Side chains at the interface between a minibinder and peptide deformylase

The target, peptide deformylase from Candidatus Terrybacteria: MPATQPSALVLRGHPALHAHADPVKDFLPLLALTQAMRQLMETHDGIGIAAPQVGESLRLFLVAKELFPPEVQNKLLSDVFVNAKIVRRSFKRIKDEEGCLSVPGVYGTVARPERITMESQTLSGKKFRIAASGLLARVLQHELDHLDGTLFIDKAVRETLHELLPDGTLQPWNP

The starting minibinder, 63 residues long: MKEYLENLDKLTDEEIEEFIEESFEMGFDAVIISREEGFFLYNKKDSNKSIVYDKKDKEYIEK

Co-folded model of the target and the binder:
């Protein structure tokens, strides 16, 4: 099924967000799809976006280039991750706050491995590994979860789930 | 570091793992490595200490 030019994010409840995404076999249509995904991510001030969030059940996600210094953003780095999988996880876990464009206004604390190694392909199908810690590791794991039908609210510490209201106040949130 | 440059495309998975661990031991915060394209070692505290090797450009930037 060829990728379309998506115009909007899908929200919690959409089938693609709750399914196990399909491996990418045909890389040719990915350029247009990732360009559309990148634009949606930027418009919504996101730091990552996965194909299921635009209704595409493909193992594809990308991260914001701003996670890297400007001088290296367009050299060796791939901001696109195709058919990614984690091949190593640290035992040490770190709690930090997460949010998701597909669960708007909701935030929660998620414990995740501090460091991971992820194997992935570029848009041209070339394999690479990324080992990361900190925010980058968290974003990579968050986006990978979307490919397995998992939202951050499924992993969050329940009592930390909250909603940010338009007036800036916080209130408890229950899924 | 230079020994990985000359044999990048022939590294075993175990040698890639060693490269990654050595890089974290040296104080880098992220490692990207591709047998076909090169590697990037990211230093969050000082981006001038980050190292990029791009196999296609044969460019090696080392602080």

The site centred on the target strand running from K126 to S133, flanked by R88, R115 and a loop carrying P69, V72, L76 and L77. The binder's first strand paired with this target strand, while its first helix presented acidic and nonpolar side chains alongside. Residues numbered up to 63 below belong to the binder, and higher numbers to the target.

All structures and binding effects here, however plausible, were computed and not measured. At each step a script made swaps in the parent sequence, meaning the best design so far. Swaps came in pairs, so their separate effects could only be inferred.

Step 1 combined E21L with I33E, and the predicted effect was strongly negative. In the parent, E21 had formed a salt bridge with the target's R115, and I33 had hydrogen-bonded to R129, backbone to backbone. Leucine cannot form that bridge, and glutamate suits a strand less well than isoleucine. The variant could not be placed reliably on the target, and the parent was kept.

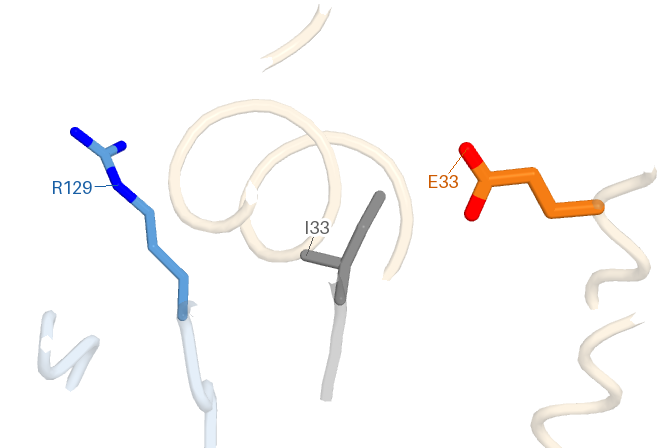
I33E near target R129, with the variant laid onto the earlier design's pose and the old side chain gray, the new one orange and target residues blue. Each close-up shows one of several predicted models, with close polar atoms joined by dashes; the text counts only contacts that most of the models share.

Step 2, A30G with S34I, was far inferior by the score. A30 had only grazed A131 and A132, while S34 had hydrogen-bonded to the K127 backbone and rested against F128. The variant bound differently in the model: G30 paired with K127 and R129, and I34 paired with A131 and S133 while contacting F68, P69 and L136. A flexible glycine and a new hydrophobic side chain may have favored another strand alignment.

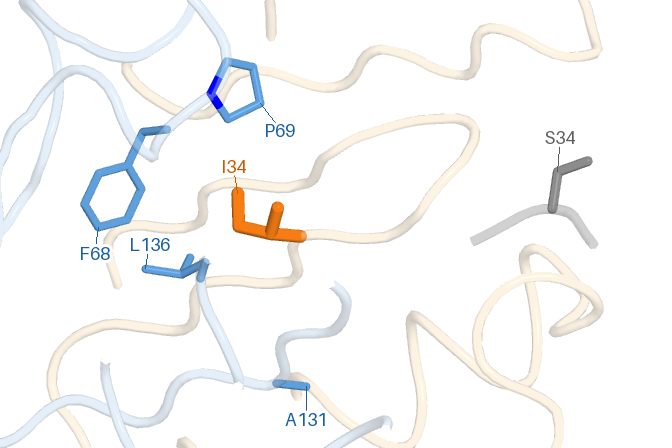
S34I with target F68, P69, A131 and L136, the old binder laid onto the new pose.

In step 3, E17G and I33V had a negative predicted effect. The helix residue E17 had lain against R88 and formed salt bridges with both R88 and R129, whereas glycine made no lasting contact. V33 kept the backbone bond to R129, and D13 newly leaned on that arginine. Lost charge pairing and glycine's poor helix propensity were the likelier causes.

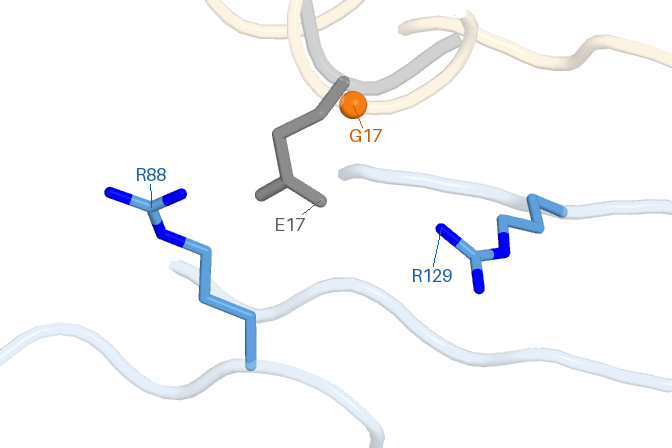
E17G with target R88 and R129.

Step 4 brought I32G and E37R, and this variant was inferior by the score. I32 had nestled against L77 and I130, which glycine scarcely reached. R37 gave up the glutamate's salt bridge with K126 and bonded to the K75 backbone instead, and S34 lost its bond to K127. New contacts from F24, D29 and I33 apparently could not offset the loss of both hydrophobic packing and a charge pair.

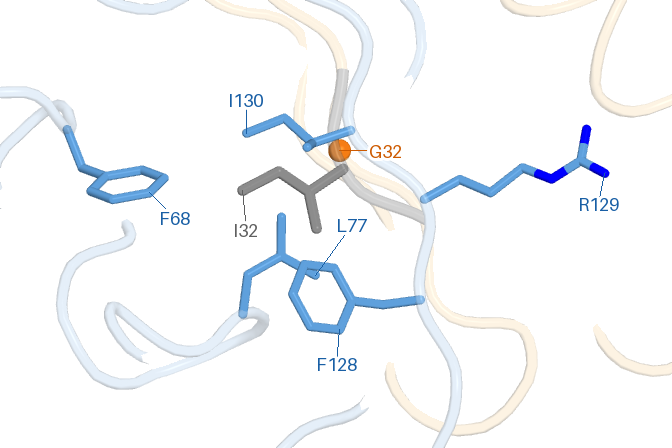
I32G with target F68, L77, F128, R129 and I130.

For E17F and D29W, in step 5, the predicted effect was strongly negative. Phenylalanine removed the acid that had bridged R88 and R129, and tryptophan added bulk where D29 had just brushed A132 and S133. No dependable binding mode emerged, so there were no new contacts from which to judge either ring.

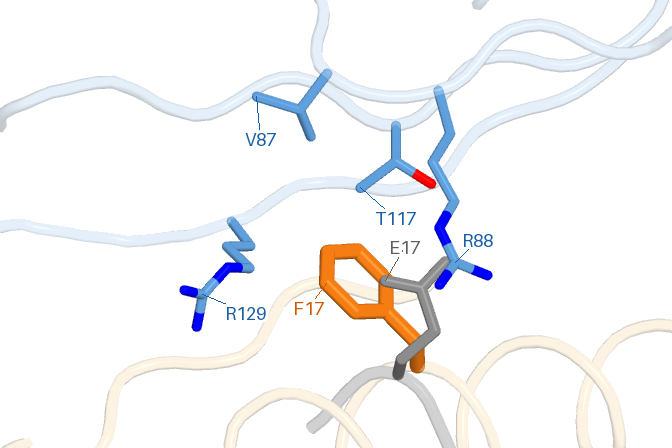
E17F with target V87, R88, T117 and R129.

Step 6 paired I20H with E21Y and came out far inferior by the score. On the binder's helix, I20 had covered the small, nonpolar A131, and E21 had paired with R115. The swaps put a polar ring in the first place and removed the charge from the second. Either could have hurt, but the model found no convincing placement to examine.

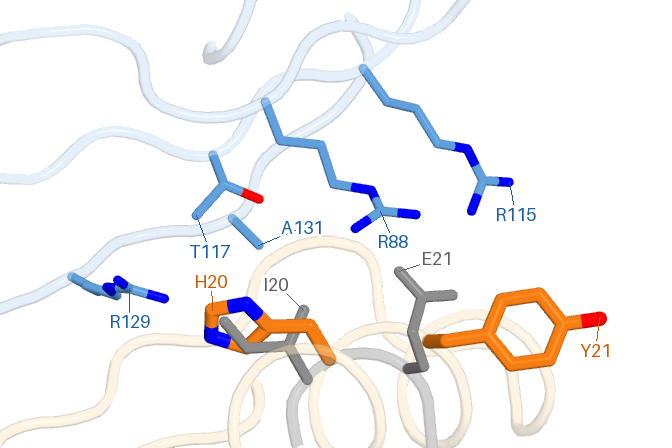
I20H and E21Y with target R88, R115, T117, R129 and A131.

The swaps in step 7 were S34H and E36M, with a large negative predicted effect. Histidine still touched F128, but it traded the serine's bond to the K127 backbone for a bond and packing at L76. M36 lost the glutamate's contact with K126, and E37 stopped packing there too. Although F24 and D29 gained contacts, this end of the strand pairing seemed to have loosened.

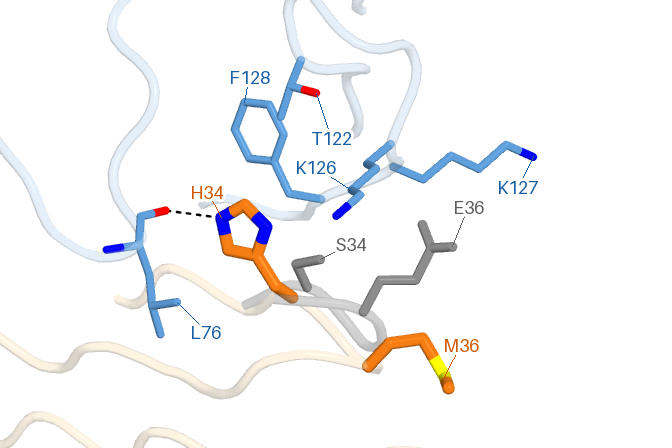
S34H and E36M with target L76, T122, K126, K127 and F128.

With I20L and I33T, step 8 was far inferior by the score. The parent's contacts, I20 on A131 and I33 with the R129 backbone, gave way to an uncertain placement. Both swaps were chemically modest, since leucine rearranges the atoms of isoleucine and threonine keeps its branching near the backbone. Shape at 20 or hydrophobicity at 33 may have mattered, but the contacts could not say. The starting design remained the parent.

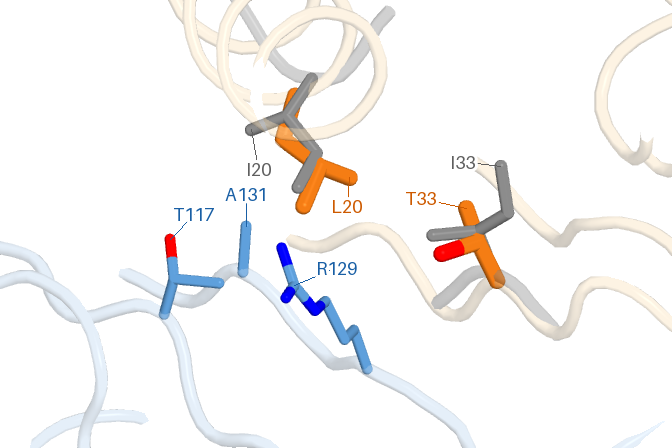
I20L and I33T with target T117, R129 and A131.

Step 9 introduced A30L and E59K, and the predicted effect was positive. Where alanine had hardly reached A131 and A132, leucine fitted against P69, I130 and A132, a nonpolar patch beside the paired strands. D13 added packing on R129, though it also came near the like-charged E119. Position 59 had no lasting target contact before or after, so the leucine was the more probable source of the gain. Both swaps entered the parent sequence.

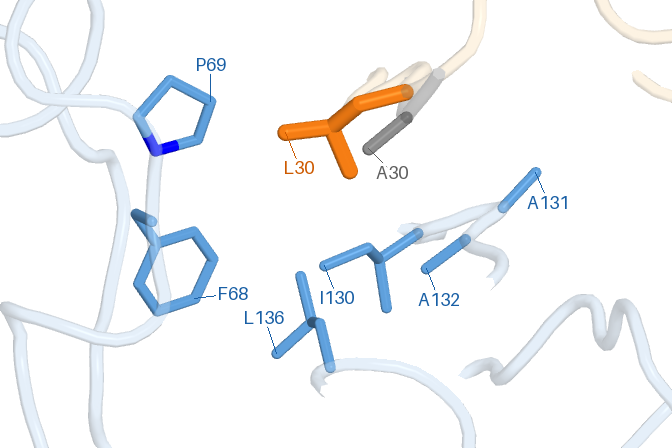
A30L with target F68, P69, I130, A131, A132 and L136.

Step 10, I20A with I61V, was far inferior to this new parent by the score. Alanine was too short to keep more than a glancing contact with A131, and F24 newly met A132. Neither residue at 61 engaged the target. The loss of nonpolar bulk at 20 was the simpler explanation, though an effect of V61 on the fold remained possible.

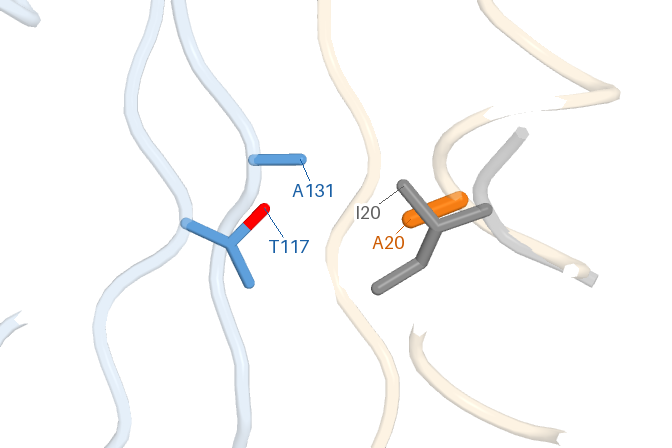
I20A with target T117 and A131.

In step 11, V31N and E36D had a strongly negative predicted effect. N31 retained the backbone bond to A131, and D36 still lay against K126, so the contacts did not explain the result. One possibility was that asparagine, a poorer strand former than valine, weakened the binder's pairing strand.

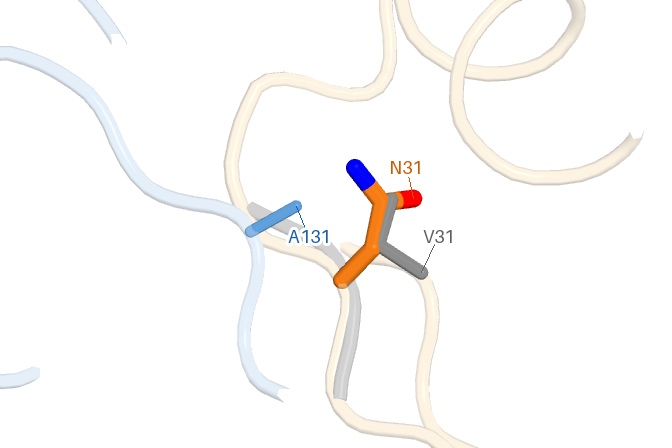
V31N with target A131.

Step 12 tested I33E with F40Y, which proved far inferior by the score. E33 kept the backbone bond to R129 and added a salt bridge to it, and Y40 settled on V72 where phenylalanine had only skimmed L76. However, the helix lost its packing from D13 to R129 and from I20 to A131. The new charge pair may have come at the expense of the helix's fit.

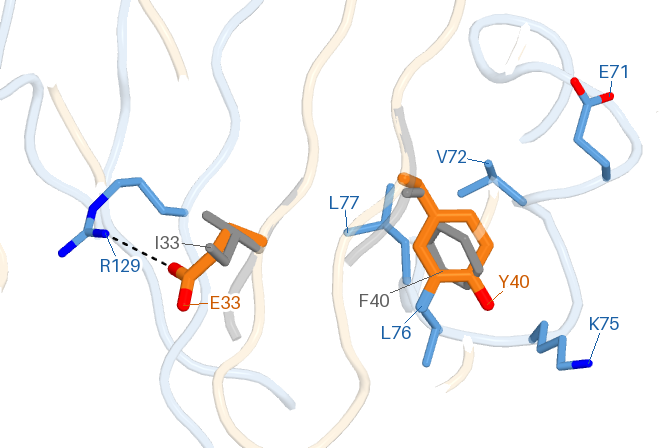
F40Y and I33E with target E71, V72, K75, L76, L77 and R129.

The predicted effect of L30Y and I33P, in step 13, was strongly negative. The binder shifted, and Y30 kept P69 and A132 but exchanged I130 for S133 and L136. P33 touched L77 and F128 through I130, yet its backbone bond now went to L77 instead of R129. I32 left L77, and S34 lost both K127 and F128. Proline has no amide hydrogen to donate, so it plausibly disrupted the pairing, leaving the tyrosine hard to judge.

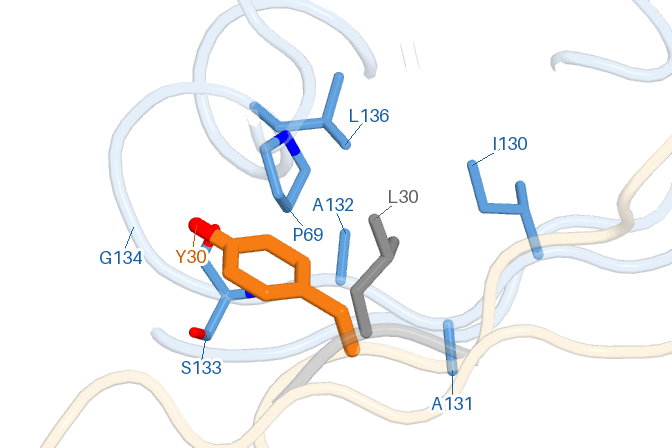
L30Y with target P69, I130, A131, A132, S133, G134 and L136.

Step 14 made D13P and E37N, and the result was far inferior by the score. Proline escaped the repulsion from E119 but lost the aspartate's salt bridge and most of its contact with R129. N37 stayed against L77 but could not pair its charge with K126 as glutamate had. Packing from I32 to L77 and from E36 to K126 also disappeared. Removing acids opposite these basic residues probably contributed.

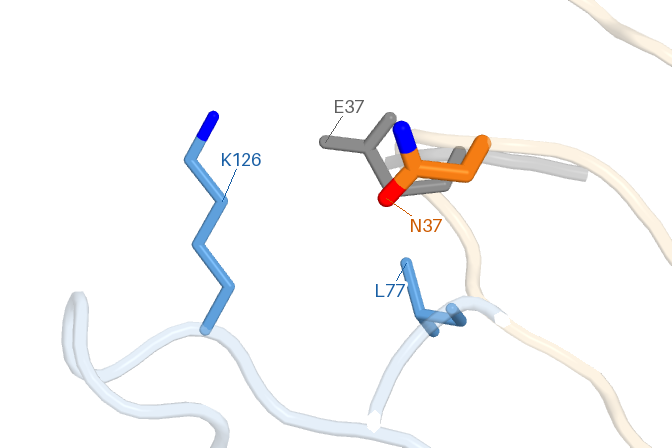
E37N with target L77 and K126.

Step 15 joined E17F to V31L, with a negative predicted effect. F17 exchanged the salt bridge to R129 for packing on V87 and R88, while L31 kept the backbone bond to A131 and also packed against it. Elsewhere, binder R35 came close to the like-charged R129, and S34 let go of K127 and F128. The added nonpolar contact seemed a poor return for these costs.

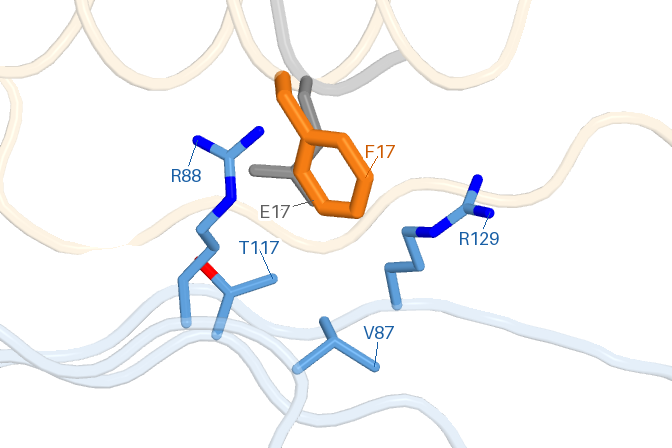
E17F with target V87, R88, T117 and R129.

Step 16, V31T with I32Y, was superior by the score. T31 preserved the backbone bond to A131 and, unlike asparagine or leucine, shared valine's strand-friendly branching. Where I32 had touched L77 and I130, the broader tyrosine ring lay against L76, L77 and F128. On the helix, I16 and I20 now packed on R129, while D13 lost its hold on that residue and I20 left A131. The ring was a plausible source of the gain, though it was never tested alone. Both swaps were kept.

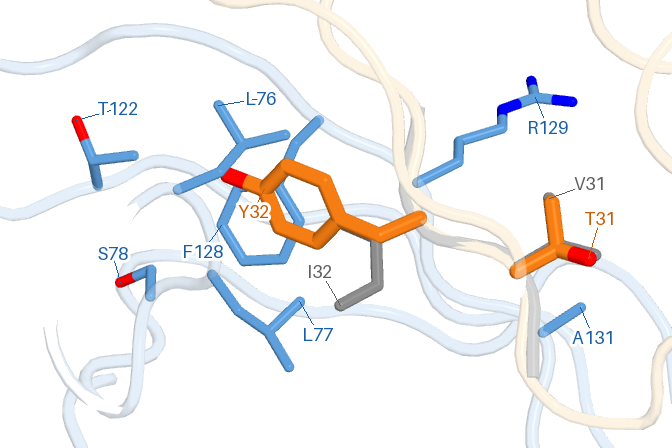
I32Y and V31T with target L76, L77, S78, T122, F128, R129 and A131.

This was the best design overall, carrying A30L, V31T, I32Y and E59K. It was far superior to the start by the score, and its interface was predicted with confidence.

The final sequence: MKEYLENLDKLTDEEIEEFIEESFEMGFDLTYISREEGFFLYNKKDSNKSIVYDKKDKKYIEK

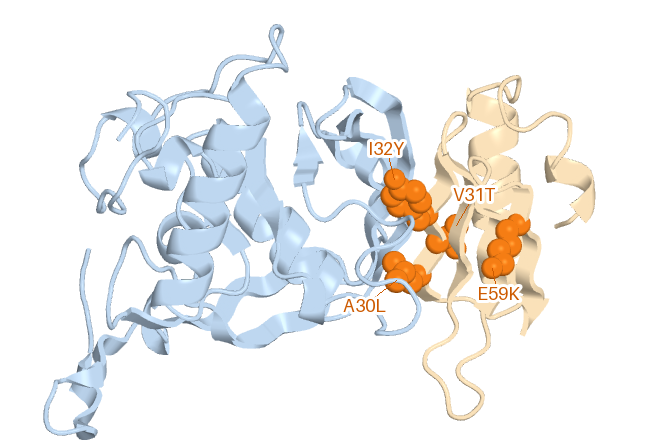
The whole final complex, with the target pale blue, the binder pale orange and side chains that differ from the start shown as orange spheres.

Taken together, the predictions favored a binder strand paired with target A131 and R129 through the backbones of 31 and 33, with valine or threonine at 31 and isoleucine at 33. Beside it, they favored leucine at 30 for P69, I130 and A132, tyrosine at 32 for L76, L77 and F128, and a small serine at 34 to bond with the K127 backbone. F40 and Y42 supplied further rings against the target's loop.

Around this core, the favored designs kept isoleucine at 20 and phenylalanine at 24 on the helix, with glutamate at 17 facing R129 and at 36 and 37 facing K126. The predictions argued against glycine or proline in the pairing strand, bulk at 34, replacing I20 or I33, and removing the acids opposite the target's basic residues, although each of these was seen only alongside a second swap.